# Substitutions in an antibody Fv directed at a DUF718 domain protein

The target is a DUF718 domain protein from Hypocreales, whose residues carry no prefix: MWQPTSPTSEEPAPTAPHGHARTLSMKQKNPGRWFGQVIRLKKDRVDEYKACHAKVWPEVLKQIKDCGIEDYSIFYDDSLGLLFATFRYIGYDYAGDMEKMAGNPKVREWWKMTDSMQESLVEGAVSSEAGTPSWWKPMEQVFFQP

The starting Fv, numbered sequentially along its heavy (H:) and light (L:) chains, is: VH: QVQLQESGPGLVKPSETLSLTCTVSGFSIDKYFWHWVRQAPGKGLEWLGVIYSPDNTKYNTPFTSRLTISVDTSKNQFSLKLSSVTAADTAVYYCARQYFTYLDHWGQGTLVTVSS VL: EIVLTQSPDFQSVTPKEKVTITCRASQSVDGYLHWYQQKPDQSPKLLIKHATTLLSGIPSRFSGSGSGTDFTLTINSLEAEDAATYYCQQSYQLPWTFGQGTKLEIK

All structures and binding effects described here come from computation rather than experiment.

1. The first design combines H:F33Y, H:F100Y and L:L94Q. Initially, H:F33 in CDR-H1 rests on A130, H:F100 in CDR-H3 lies against M98, E99, A102 and G131, and L:L94 in CDR-L3 grazes G124. Predicted binding is essentially unchanged, so the starting Fv remains the working design. In a shifted pose, H:Y33 hydrogen-bonds to S127 and touches E129 and A130, while H:Y100 keeps the phenylalanine's partners. L:Q94 makes no stable contact and L:Y32 leaves A95, so gains and losses may cancel.

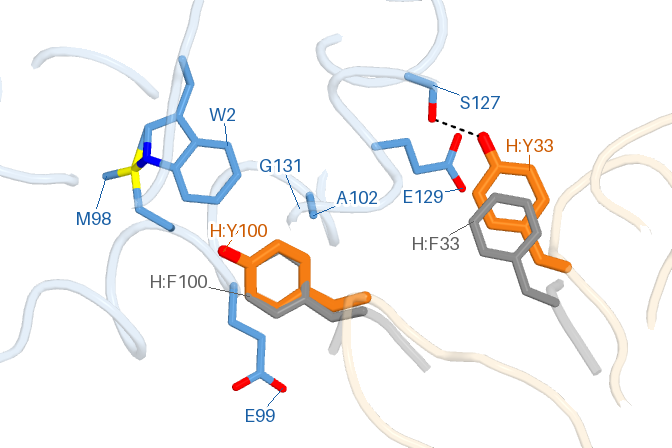
H:F100Y and H:F33Y near target M98, E99, S127 and E129, with old side chains in gray, new ones in orange and target residues in blue. The close-ups each come from a single predicted structure, whose polar contacts are dashed; the discussion ignores those that don't recur across predictions.

2. L:Y32F removes the hydroxyl from a CDR-L1 ring that contacts A95 and T132. Predicted affinity rises, and this becomes the working design. The phenylalanine keeps both partners, and L:H50 now reaches G96. The hydroxyl had no hydrogen bond to the target, so removing it probably spares the cost of partly burying a polar group.

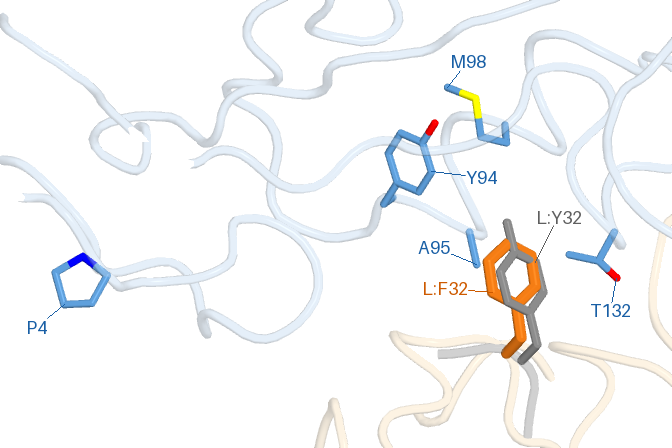
L:Y32F beside target Y94, A95, M98 and T132.

3. H:K58A shortens a CDR-H2 lysine that skims G124, while H:T101N replaces a CDR-H3 threonine lying on G131 and T132. The design ranks worse and is set aside. The pose shifts, and H:N101 holds only T132, although H:F33 gains V126 and L:F32 gains Y94. The more polar asparagine may fit this target loop less well, but its effect cannot be separated from that of the alanine.

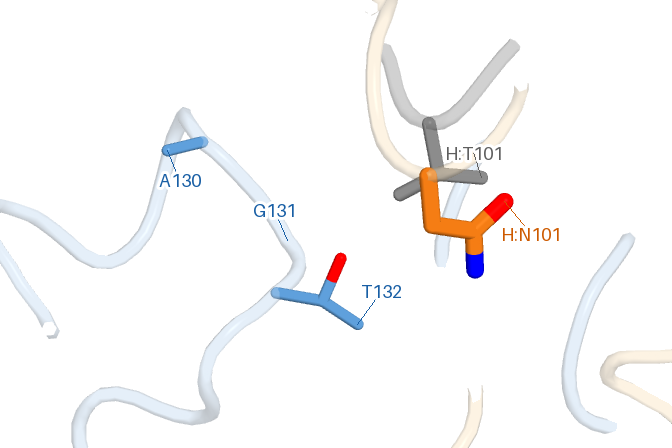
H:T101N with target A130, G131 and T132.

4. H:K58F, at the same lysine near G124, is paired with L:S91G, at a CDR-L3 serine whose backbone hydrogen-bonds to T132. The pair is predicted to be neutral and is not kept. H:F58 settles against E123 and G124, and L:G91 preserves the hydrogen bond, which needs no side chain. As the pose adjusts, L:F32 trades T132 for Y94 and L:W96 meets T132. The contacts do not explain why the added packing brings no gain.

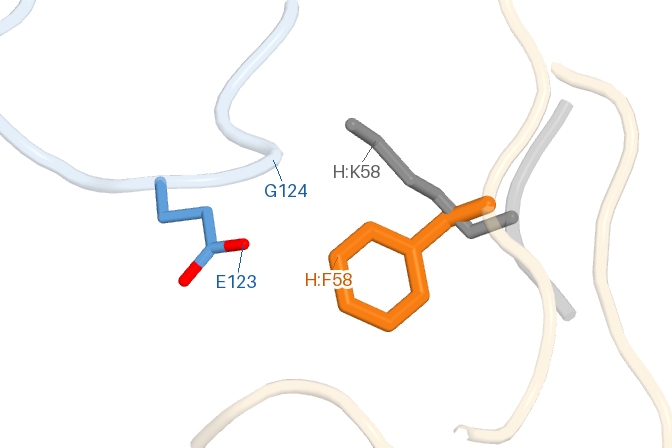
H:K58F next to target E123 and G124.

5. The next design carries H:Y52R, at a CDR-H2 tyrosine resting on V126, and L:T53N, at a CDR-L2 threonine in marginal contact with D93. Predicted binding is sharply reduced, and both are discarded. The Fv shifts, leaving H:R52 without a stable partner and L:N53 only brushing D93 and G96. Loss of the aromatic cover over the hydrophobic V126 is a plausible cause.

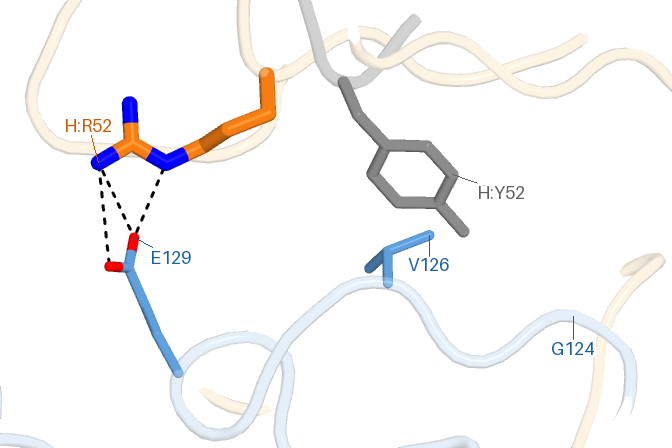
H:Y52R with target G124, V126 and E129.

6. H:Y52K alone exchanges the ring on V126 for a flexible, positively charged side chain. It ranks far worse, leaving the working design as it was. The Fv adopts a different pose, in which H:K52 has no lasting contact. In this sequence background, the tyrosine appears to help hold the antibody in place.

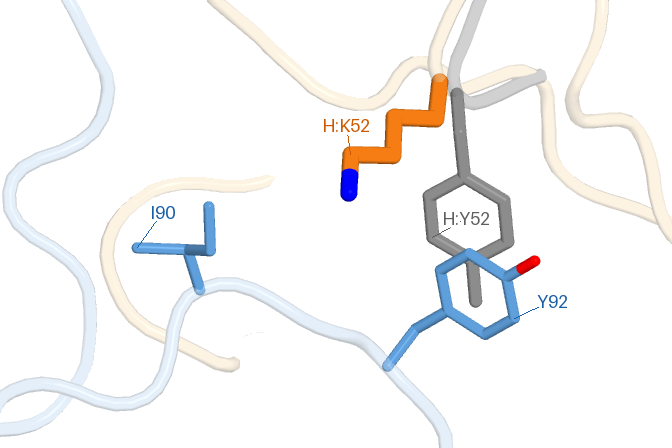
H:Y52K with target I90 and Y92, the previous binder superimposed on the new pose.

7. H:F33L, H:Y52K and H:K58Y together alter the residues that contact A130, V126 and, faintly, G124, respectively. This design outperforms the working design in silico and replaces it. H:Y58 lies against E123 and G124, whereas H:L33 and H:K52 only graze V126. Elsewhere, H:N56 gains V126 and L:F32 gains Y94. The lysine that was so costly alone is thus accommodated, perhaps because the ring at H:58 offers an alternative anchor on the same target loop.

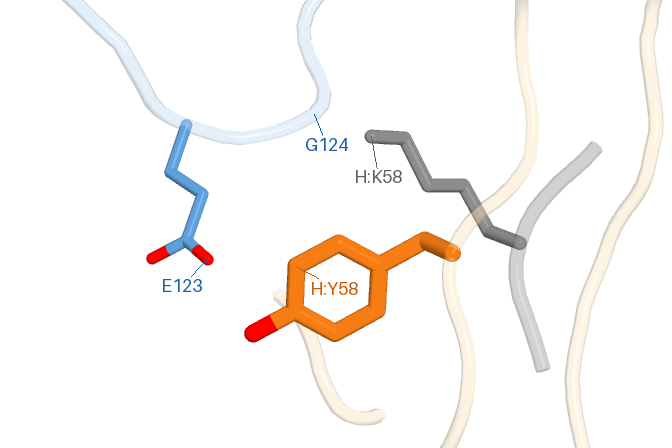
H:K58Y beside target E123 and G124.

8. L:F32G removes the ring that meets Y94 and A95, L:S91A alters the residue whose backbone bonds to T132, and L:Y92T replaces a tyrosine at the edge of T132. Predicted affinity falls steeply, and none is retained. L:A91 keeps the hydrogen bond, but L:G32 loses contact and L:T92 merely brushes T132 and P133. The shifted pose adds heavy-chain contacts with R108, V126 and S127, yet parts H:Y58 from E123 and breaks the salt bridge between L:D30 and R33. The missing ring is the likeliest cause, though it is not tested alone.

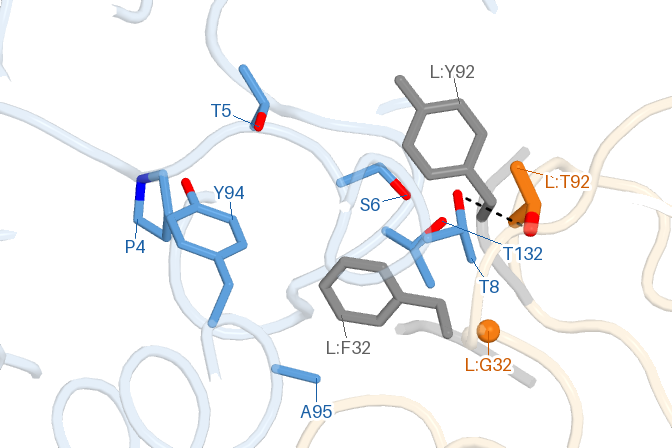
L:Y92T and L:F32G with target residues including Y94, A95 and T132.

9. H:Y58A cuts the tyrosine on E123 and G124 back to a methyl group. The substitution is predicted to be deleterious, so the tyrosine stays. Alanine makes no stable contact with the target. This single change shows that the side chain contributes in the model, probably because a flat ring can lie close to the exposed backbone around a glycine.

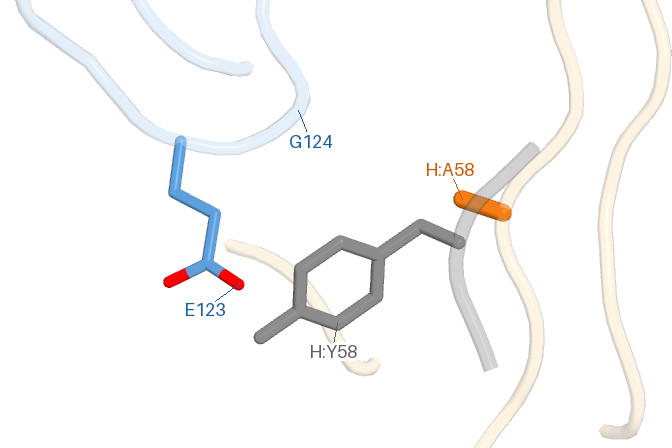
H:Y58A near target E123 and G124.

10. H:L33M changes a leucine that lightly touches V126, and H:F100V shrinks the ring set against M98, E99, A102 and G131. The design underperforms badly in silico and is dropped. No reliable pose emerges, so new contacts cannot be assigned. Valine may be too short to span the target's helix and loop as phenylalanine and tyrosine do, although the methionine could also contribute.

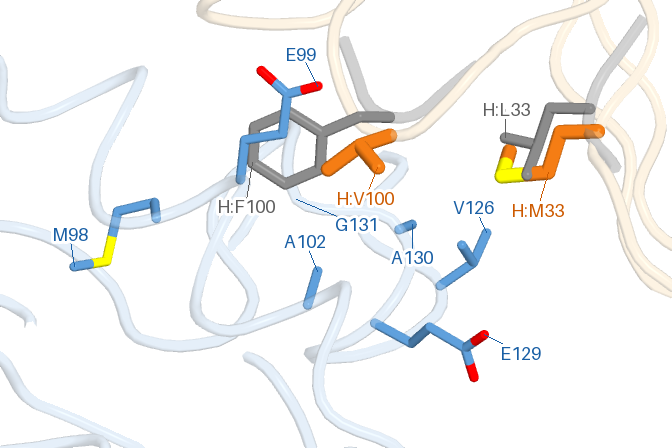
H:F100V and H:L33M with target M98, E99, A102, V126 and G131.

11. H:F100K puts a charge in place of that same ring, H:Y102H replaces a CDR-H3 tyrosine that touches and hydrogen-bonds to E99, and L:S28E alters a CDR-L1 serine that just reaches E10. The combination ranks far worse and is not carried forward. The Fv docks differently, with H:K100 lying on P31 and G32 and bonding through its backbone to N30, while H:H102 and L:E28 lack stable partners. Changing both aromatic residues around E99 probably undoes the original binding mode.

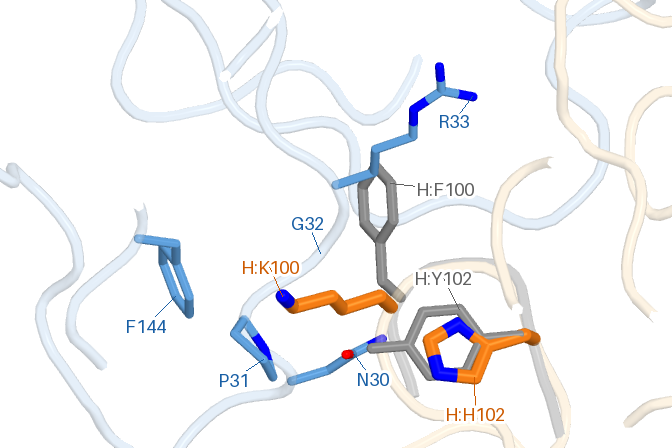
H:F100K and H:Y102H with target N30, P31 and G32, the previous binder superimposed on the new pose.

12. L:S91G and L:W96M reduce the bulk of CDR-L3 at T132, which the serine engages through its backbone and the tryptophan through packing. Predicted binding is improved, and the pair enters the working design. Both interactions survive. H:Q98 now hydrogen-bonds to the backbone of A130 and T132, and L:H50 to E99, while H:T101 releases T132. Smaller residues may let the target loop seat better between the chains. L:S91G was part of a neutral pair in design 4, so methionine may matter, but neither substitution is isolated.

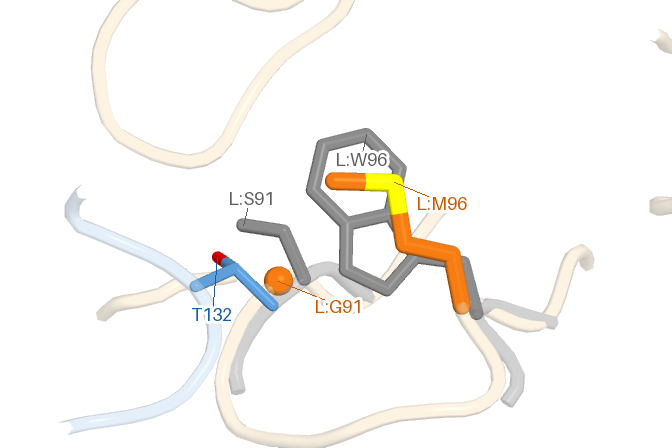
L:S91G and L:W96M around target T132.

13. H:T101S removes a methyl group from the threonine resting on G131. Predicted affinity holds about level, and threonine is retained. Serine only skims G131 and T132. With a shift in pose, H:F100 forms a backbone-to-backbone hydrogen bond with G131, while H:Q98 loses its bond to A130. The methyl group seems dispensable, possibly because the rearrangement compensates for it.

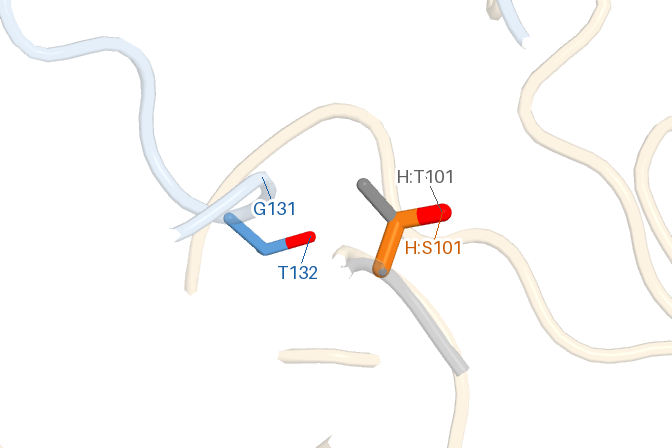
H:T101S beside target G131 and T132.

14. L:K49H replaces a framework lysine that forms a salt bridge with E99, and L:G91T adds a branched side chain where the backbone bonds to T132. Together they are predicted to be strongly deleterious, and both are rejected. The complex cannot be modelled with confidence. Histidine, shorter and mostly uncharged, is unlikely to sustain the salt bridge, and threonine may crowd T132. Either could account for the result.

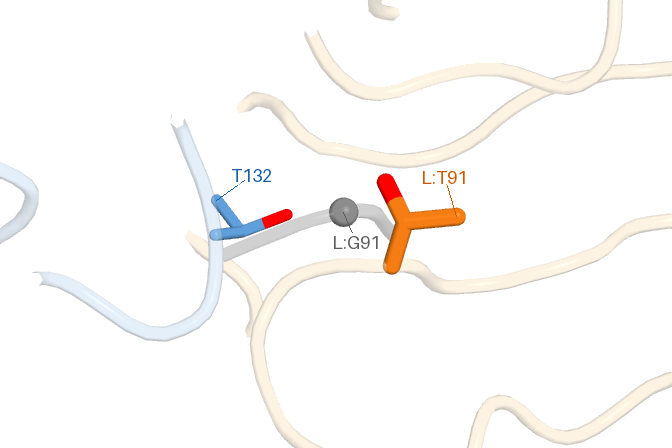
L:G91T with target T132.

15. L:L94G removes a side chain that, in the current working design, nestles against G124, T132 and P133. Predicted binding is greatly reduced, so leucine stays. The pose shifts, the glycine backbone bonds to D93, and L:M96 loses T132. Though marginal at the start, the leucine now appears to brace the target loop, and glycine may also make CDR-L3 too flexible.

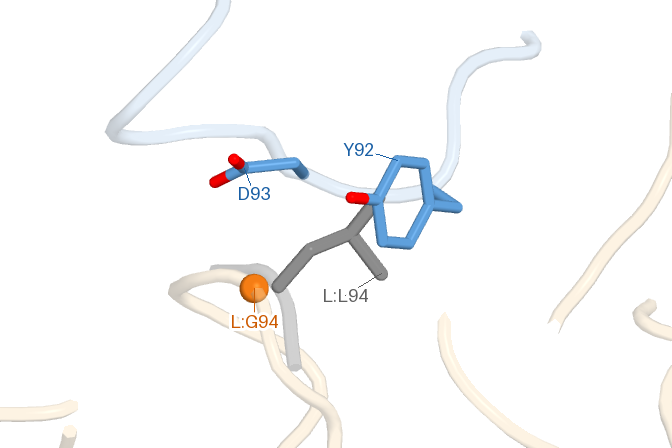
L:L94G with target Y92 and D93, the previous binder superimposed on the new pose.

16. H:K52I places a branched hydrophobic residue where the lysine now lies against V126. The design ranks worse, and lysine is kept. Isoleucine also contacts V126, so the contacts do not explain the difference. Greater hydrophobicity at this position is evidently not enough.

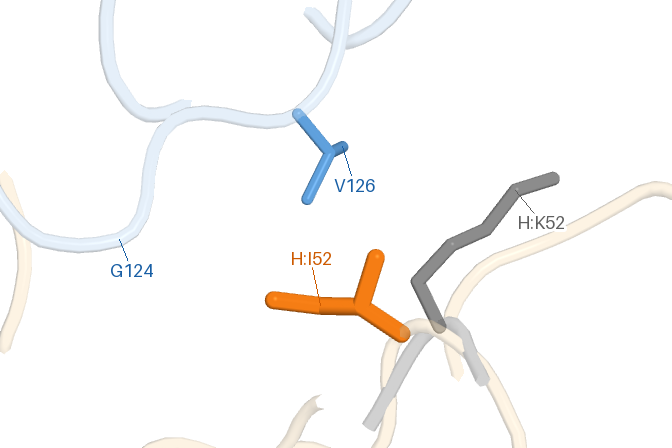
H:K52I near target G124 and V126.

Design 12 is the best overall, ranking far better than the starting Fv and having a confidently predicted interface. It carries H:F33L, H:Y52K, H:K58Y, L:Y32F, L:S91G and L:W96M, and its sequence is: VH: QVQLQESGPGLVKPSETLSLTCTVSGFSIDKYLWHWVRQAPGKGLEWLGVIKSPDNTYYNTPFTSRLTISVDTSKNQFSLKLSSVTAADTAVYYCARQYFTYLDHWGQGTLVTVSS VL: EIVLTQSPDFQSVTPKEKVTITCRASQSVDGFLHWYQQKPDQSPKLLIKHATTLLSGIPSRFSGSGSGTDFTLTINSLEAEDAATYYCQQGYQLPMTFGQGTKLEIK

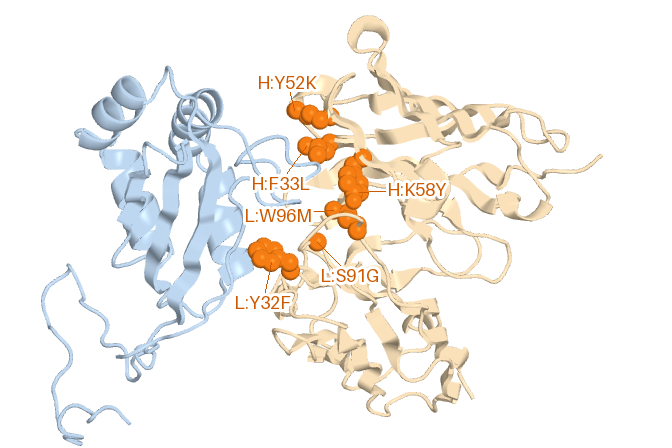
The final complex, with the target in pale blue, the Fv in pale orange and side chains that differ from the start as orange spheres.

The predictions favor a binder that grips both the target helix from Y94 to A102 and the loop from E123 to P133. On the helix, they favor aromatic rings: phenylalanine rather than tyrosine at L:32, against Y94 and A95, and a large ring at H:100, reaching from M98, E99 and A102 across to G131. E99 is the polar focus, met by the positive charge of L:K49 and by hydrogen bonds from H:Y102 and L:H50. Outside the helix, L:D30 pairs with R33.

Along the loop, the predictions favor tyrosine at H:58 over E123 and G124, and leucine at L:94 against G124, T132 and P133. Glycine at L:91 together with methionine at L:96 suits T132, with H:Q98 bonding to the loop backbone and a small residue, threonine or serine, at H:101. The choice at H:52, beside V126, depends on its neighbors: lysine is acceptable in the company of H:L33 and H:Y58, but not as a lone replacement for tyrosine.

The changes most clearly to avoid, because each lowers predicted binding on its own, are that lone lysine, isoleucine in place of the later H:K52, and truncation of H:Y58 or L:L94. Removing the rings at L:32 and H:100 or altering H:Y102 or L:K49 beside E99 also appears unfavorable, although that evidence comes only from combined substitutions.